# Substitutions in a minibinder against a Rhodospirillales aldolase

The target is an aldolase from Rhodospirillales, possibly a single domain of it: MDALQELKEAHENKFKHEQNILFKAKIRRNRLVGLWAGDLMELSKSDAEKYAEELVELHIKDTGRDRLQVKIVDDFNRHGVHKSEHRIERQIQDFMLQAIEAVKNE

The starting binder has 67 residues: MTPDERLLARLQELAARMTEERRRTGSRKTPEGRRLSEQFGSLLRYINETPVDEEVKKQALRLAYYQ

The site is mostly helical. Helix 2 of the binder lies against the target's His17, Gln19, Asn20, Phe23 and Lys24, with hydrogen bonds converging on Asn20. Helix 3 reaches the target's hydrophobic Val56 and Ile60 and the charged Arg31, Glu49 and Glu53 nearby.

All structures and outcomes here come from computation rather than measurement. Each variant is compared with its parent, the best design up to that point, and its substitutions are kept only if it improves on that parent.

## Variant 1: R45Y

The predicted affinity with R45Y trails the parent's. Arg45, on binder helix 2, lies along the target's Gln19, Asn20 and Phe23 and hydrogen-bonds to Asn20. The tyrosine variant cannot be placed reliably, so its contacts are unknown. A rigid ring probably cannot reproduce the reach of arginine's flexible stem and polar tip.

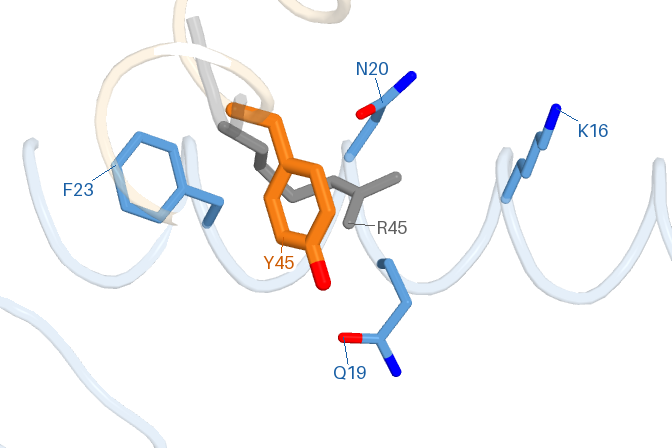
R45Y, with the old side chain in gray, the new one in orange, and target Lys16, Gln19, Asn20 and Phe23 in blue. Throughout, dashed lines are the polar contacts of just the one model drawn; the description keeps to bonds found in a majority of the models.

## Variant 2: E38S

E38S reduces predicted binding. The binder's Glu38, on helix 2, rests against target His17 and hydrogen-bonds to both His17 and Asn20. Serine only grazes Asn20 and appears too short to bridge the pair. A new hydrogen bond from binder Lys29 to the backbone of target Asn105 does not make up the difference.

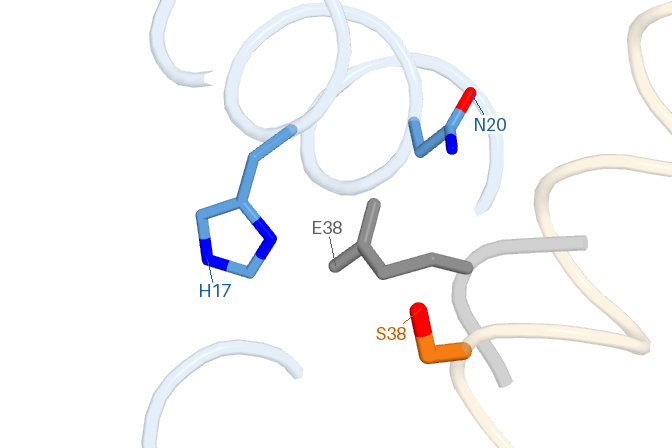
E38S beside target His17 and Asn20.

## Variant 3: Y66M

For Y66M, we'd expect weaker binding than the parent's. Tyr66, on binder helix 3, leans on target Glu53 and hydrogen-bonds to it. Methionine has no hydroxyl to offer the carboxylate and makes no lasting contact with the target, which plausibly accounts for the loss.

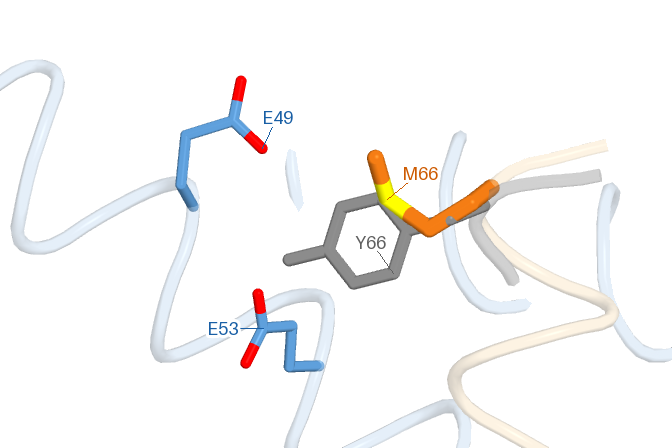
Y66M with target Glu49 and Glu53.

## Variant 4: N48R

The sequence containing N48R is predicted to bind far more loosely. The binder's Asn48 sits on helix 2 against target Phe23, and the arginine variant yields no trustworthy arrangement of the complex. A long, charged side chain may be hard to accommodate beside that ring.

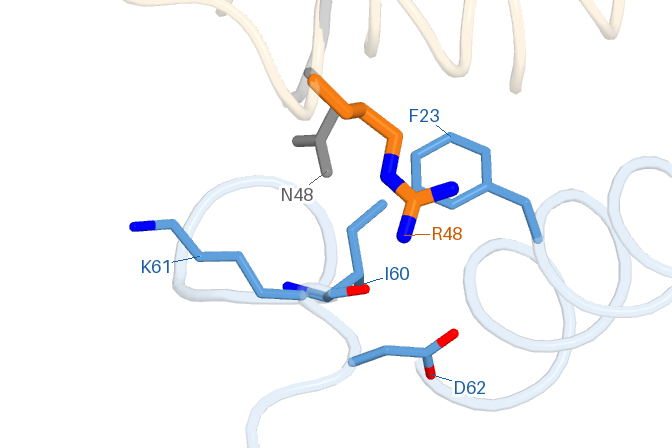
N48R laid onto the parent's pose, with target Phe23, Ile60, Lys61 and Asp62.

## Variant 5: Y65H

If Y65H is introduced, binding is expected to weaken sharply. Tyr65, on binder helix 3, covers the target's Arg31, Ala52, Glu53 and Val56 and hydrogen-bonds to Arg31 and Glu49. The histidine model is too uncertain to read, but a smaller, more polar ring may be a poor partner for the nonpolar surface around Val56.

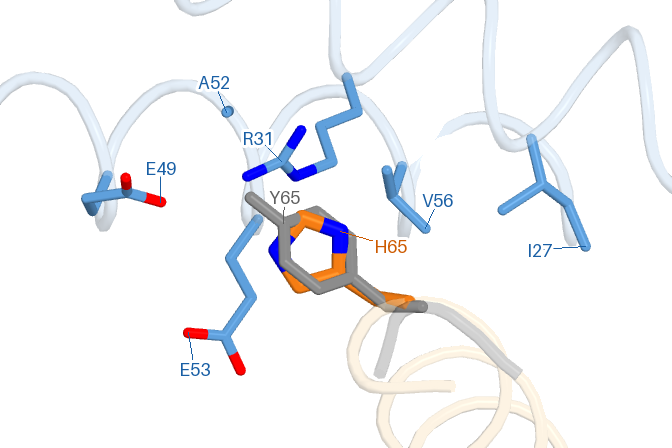
Y65H among target Ile27, Arg31, Glu49, Ala52, Glu53 and Val56.

## Variant 6: R45E

The computed change in binding for R45E is a large decrease. Glutamate shortens the binder side chain that spans target Gln19, Asn20 and Phe23, and reverses its charge. There is no dependable structure to inspect, though a heavier penalty than tyrosine's suggests that negative charge is particularly unwelcome here.

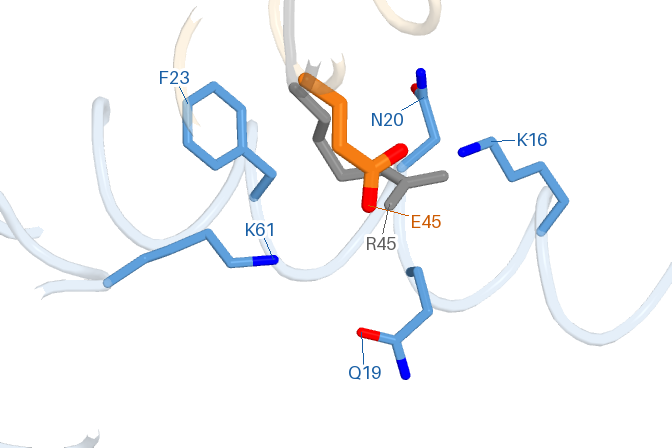
R45E with target Lys16, Gln19, Asn20, Phe23 and Lys61.

## Variant 7: Y66N

The modelled affinity with Y66N falls short of the parent's. Asparagine can donate a hydrogen bond, but probably cannot reach target Glu53 as the binder's Tyr66 does. That would agree with the methionine result, although this variant's placement is unresolved.

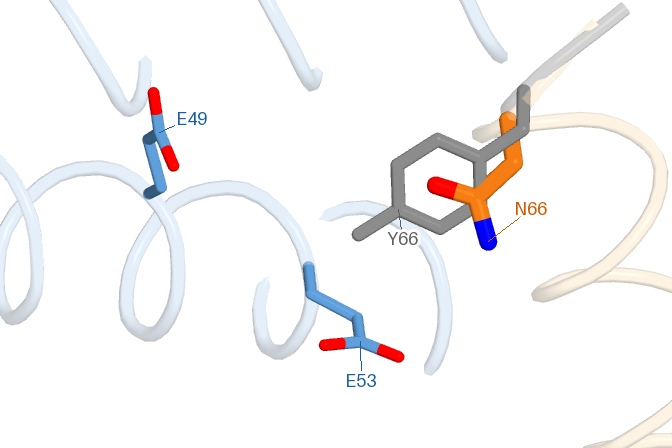
Y66N near target Glu49 and Glu53.

## Variant 8: S42Y

S42Y lowers predicted binding. Ser42, on binder helix 2, hydrogen-bonds to target Asn20 at short range. With tyrosine, no convincing docking emerges. Its hydroxyl sits much farther from the backbone, so it is unlikely to make the same bond without displacing the helix.

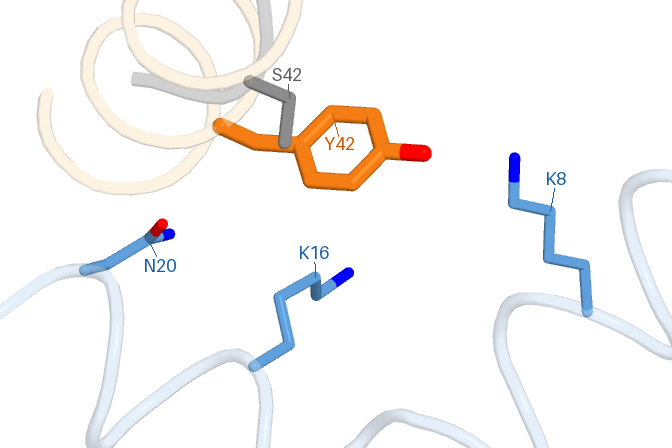
S42Y with target Lys8, Lys16 and Asn20.

## Variant 9: G41S

For G41S, we'd expect stronger binding, and this variant becomes the parent. Gly41, on binder helix 2, scarcely reaches the target's Asn20 and Lys24, whereas serine settles against both. It seems to fill a small gap, and replacing glycine may also steady the helix. Elsewhere, binder Lys29 takes over from binder Arg28 in resting against target Glu106, and binder Leu61 loses touch with target Ile60.

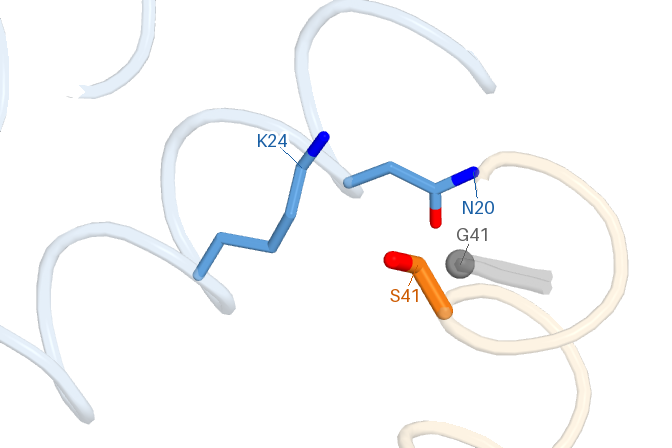
G41S facing target Asn20 and Lys24.

## Variant 10: L61V

The sequence containing L61V is predicted to bind more loosely. In this parent, Leu61 on binder helix 3 touches target Glu57. Valine meets target Val56 and Ile60 instead, while binder Asn48 picks up target Ile60 and binder Lys58 picks up Glu57. These contacts look favorable and do not explain the loss. Valine's lower helix propensity may contribute.

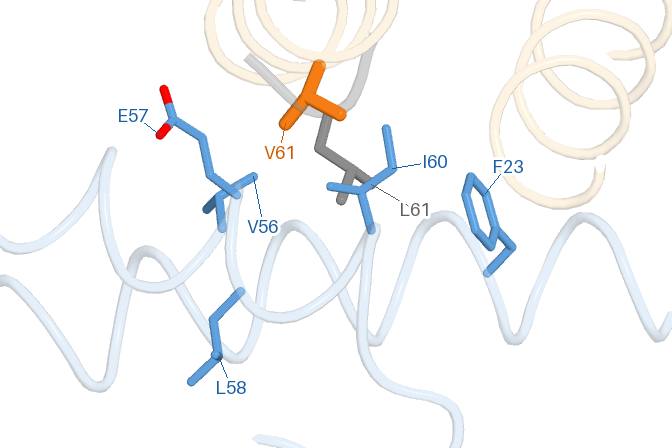
L61V among target Phe23, Val56, Glu57, Leu58 and Ile60.

## Variant 11: T50G and Y65I

If T50G and Y65I are introduced together, binding is expected to improve, and both are carried forward. Binder position 50 lies in a loop and has no persistent target contact as either residue. At binder position 65, isoleucine stays against target Glu53 and Val56 but gives up Arg31, Ala52 and the hydrogen bond to Glu49.

Along helix 3, binder Leu61 gains target Phe23 and Ile27, binder Lys58 gains target Glu57, and binder Tyr66 stops leaning on Glu53. A compact aliphatic residue may let the helix seat better, or glycine may relax the preceding loop. Neither substitution is tested alone, so the credit cannot be assigned.

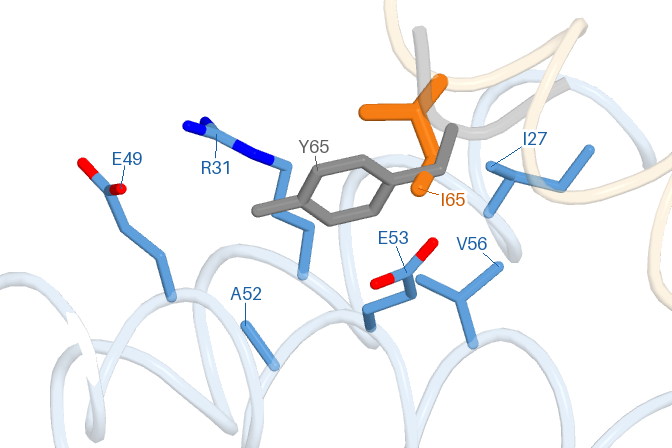
Y65I with target Ile27, Arg31, Glu49, Ala52, Glu53 and Val56.

## Variant 12: E38T and R62H

The computed effect of E38T with R62H is a steep drop in binding. Threonine at binder position 38, like serine earlier, loses the hydrogen bonds to target His17 and Asn20. On helix 3, the binder's Arg62 forms salt bridges with target Glu53 and Glu57. Histidine touches both and hydrogen-bonds to Glu57, but the salt bridges are gone.

Packing also loosens between binder Arg45 and target Asn20, and between binder Leu61 and target Phe23. Both substitutions could plausibly hurt, and their shares cannot be separated.

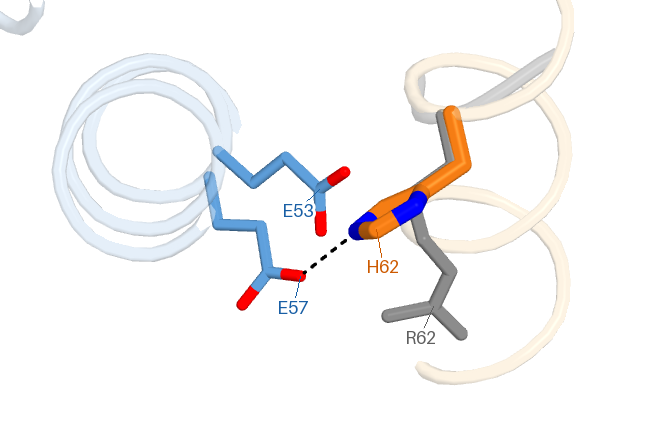
R62H opposite target Glu53 and Glu57.

## Variant 13: S42Q

The predicted affinity with S42Q lags far behind the parent's. The hydrogen bond from binder Ser42 to target Asn20 disappears, and glutamine only brushes the target's Lys16 and Asn20. Taken with the tyrosine result, this suggests that a polar group helps here only on a short side chain.

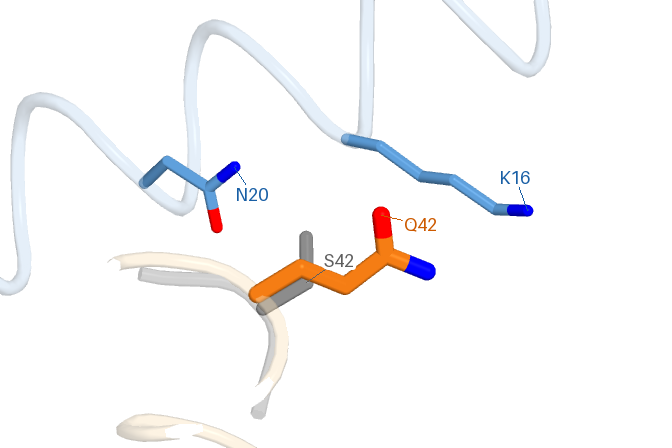
S42Q beside target Lys16 and Asn20.

## Variant 14: A64Y

A64Y improves predicted binding and is kept in the new parent. Ala64, on binder helix 3, makes only glancing contact with target Ile27. Tyrosine lies against the target's Lys24, Ile27 and Glu106 and hydrogen-bonds to the target's Arg28 and Glu106. The ring apparently covers unused surface while its hydroxyl finds polar partners.

Nearby, binder Leu61 gains target Val56 and binder Ile65 gains Ile27. Target Lys24 switches its hydrogen bond from binder Ser37 to Ser41, and binder Lys29 lets go of target Asn105 and Glu106.

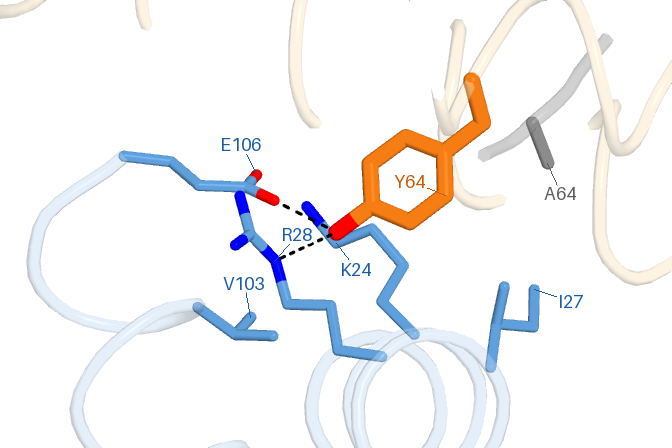
A64Y among target Lys24, Ile27, Arg28, Val103 and Glu106.

## Variant 15: Y66N

For Y66N in this background, we'd expect binding on par with the parent's, so Tyr66 stays. Asparagine loses the hydrogen bond to target Glu53 and finds no stable replacement. Binder Arg28 gains target Glu106, and binder Ile65 trades target Val56 for Arg31.

The same substitution is costly in the starting design, where Tyr66 also packs against Glu53. With that packing gone and binder Tyr64 in place, the interface may depend less on position 66.

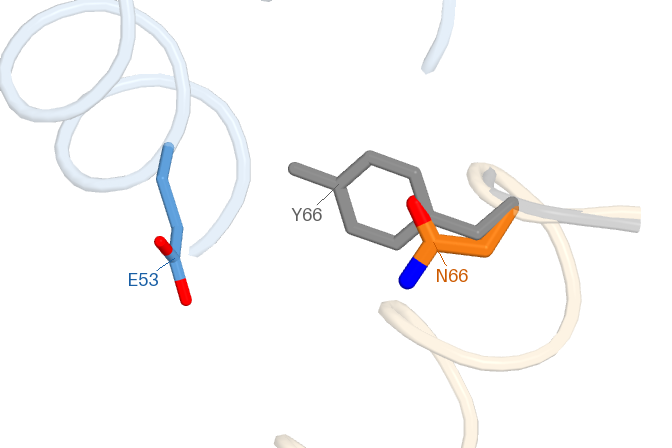
Y66N beside target Glu53.

## Variant 16: S41L

The sequence containing S41L is predicted to bind much more loosely. Leucine still contacts target Asn20 and Lys24 but cannot make serine's hydrogen bond to Lys24. The disturbance reaches helix 3: binder Lys57 shifts from target Ile60 to His59, binder Leu61 leaves Ile60, and binder Tyr64 loses its bond to target Arg28. A gap that suits serine better than glycine is probably too tight for leucine.

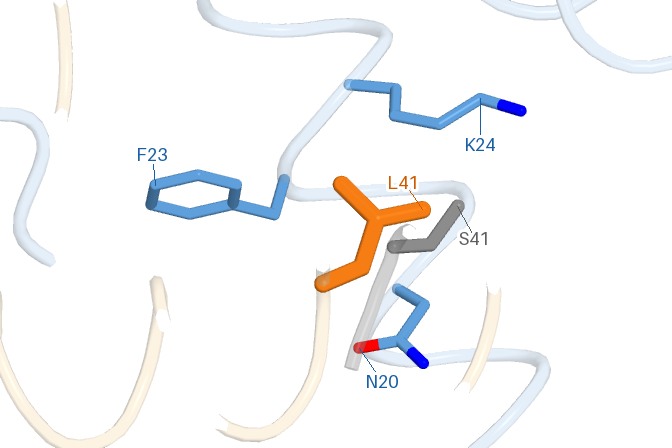
S41L with target Asn20, Phe23 and Lys24.

## Variant 17: E54P

If E54P is introduced, predicted binding stays about the same, and the parent is retained. The binder's Glu54 touches target Ile60 and forms a salt bridge with target Lys61, while proline does neither. Binder Arg62 also loses its bridge to target Glu57, and binder Arg28 gains target Glu106. These salt bridges may be worth little, and proline is often tolerated near the start of a helix.

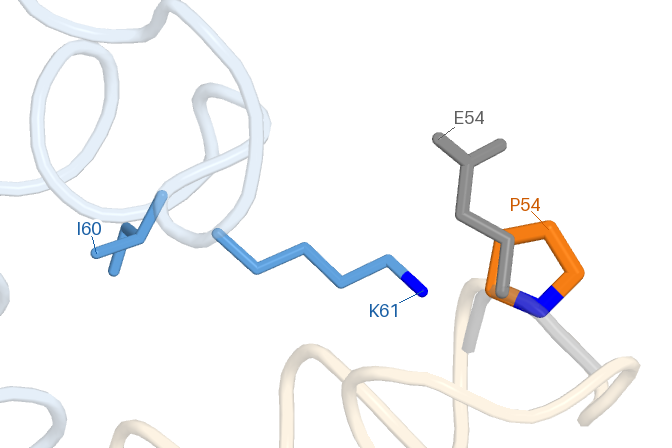
E54P near target Ile60 and Lys61.

## Variant 18: R45A

The computed change in binding for R45A is a decrease. Alanine keeps contact with target Phe23 but loses Gln19 and the hydrogen bond to Asn20. New contacts from binder Arg28 to target Glu106 and from binder Ile65 to target Arg31 do not compensate. Together with tyrosine and glutamate, alanine points to a need for arginine's reach and hydrogen-bonding tip.

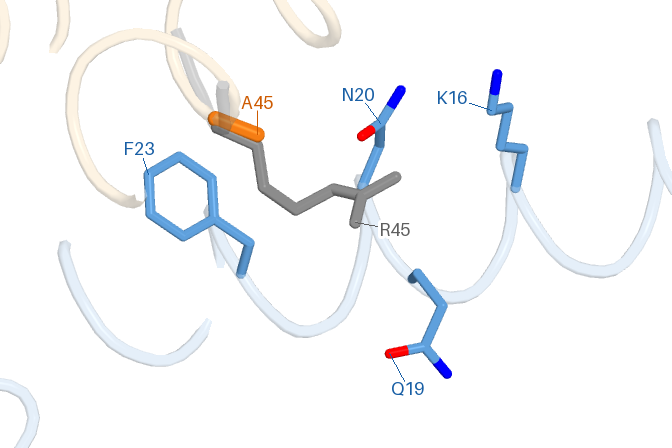
R45A with target Lys16, Gln19, Asn20 and Phe23.

## Variant 19: I65L

The modelled affinity with I65L roughly equals the parent's, so Ile65 stays. Leucine keeps the contacts with target Ile27 and Val56 and adds Arg31. Binder Lys58 gains a salt bridge to target Glu57, while binder Tyr66 loses its hydrogen bond to target Glu53. This patch seems to accept either aliphatic shape.

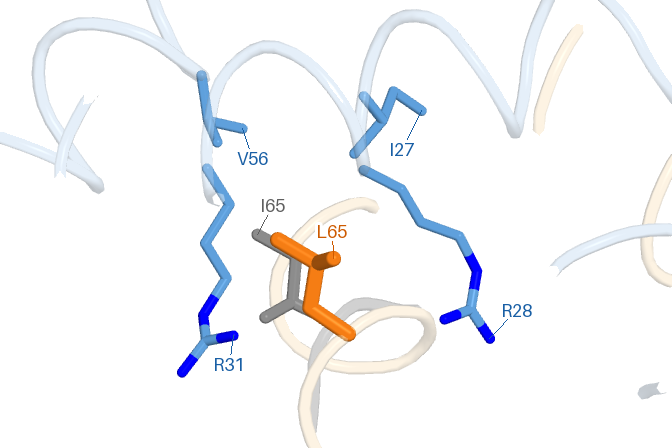
I65L among target Ile27, Arg28, Arg31 and Val56.

## The resulting design

The best design carries G41S, T50G, A64Y and Y65I, and is predicted to bind far better than the starting binder: MTPDERLLARLQELAARMTEERRRTGSRKTPEGRRLSEQFSSLLRYINEGPVDEEVKKQALRLYIYQ

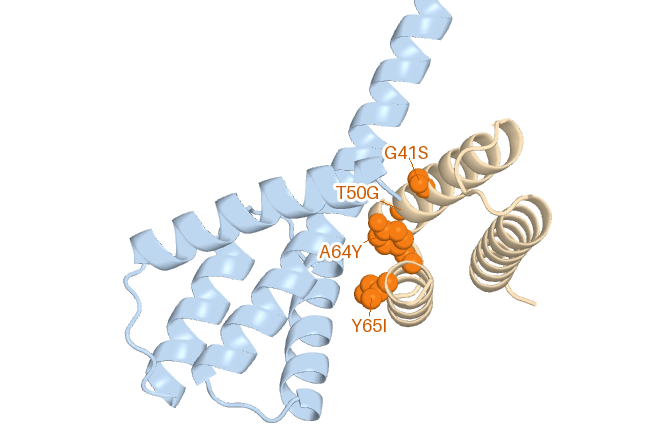
The whole final complex, with the target in pale blue, the binder in pale orange, and side chains that differ from the start as orange spheres.

## What this target wants from a binder

On binder helix 2, the predictions favor polar side chains of closely matched length around target Asn20. Binder Glu38 bridges it to target His17, Ser42 bonds to it at short range, and Arg45 reaches it while lying against target Gln19 and Phe23. Binder position 41 does best with serine, which fits against target Asn20 and Lys24. The binder's Leu44 and Asn48 also cover Phe23, although Leu44 is never varied.

On helix 3, they favor hydrophobic cover for target Ile27, Val56 and Ile60: leucine at binder position 61, isoleucine or leucine at 65, and a tyrosine at 64 that also bonds to target Arg28 and Glu106. Binder Arg62 complements target Glu53 and Glu57, though its value is not isolated. Binder positions 54 and 66 look more forgiving in the final background.

The predictions argue against bulk at binder positions 41 and 42, a shorter residue at 38, arginine at 48, valine at 61 and histidine at 65. They also disfavor every replacement tried for Arg45, above all the acidic one.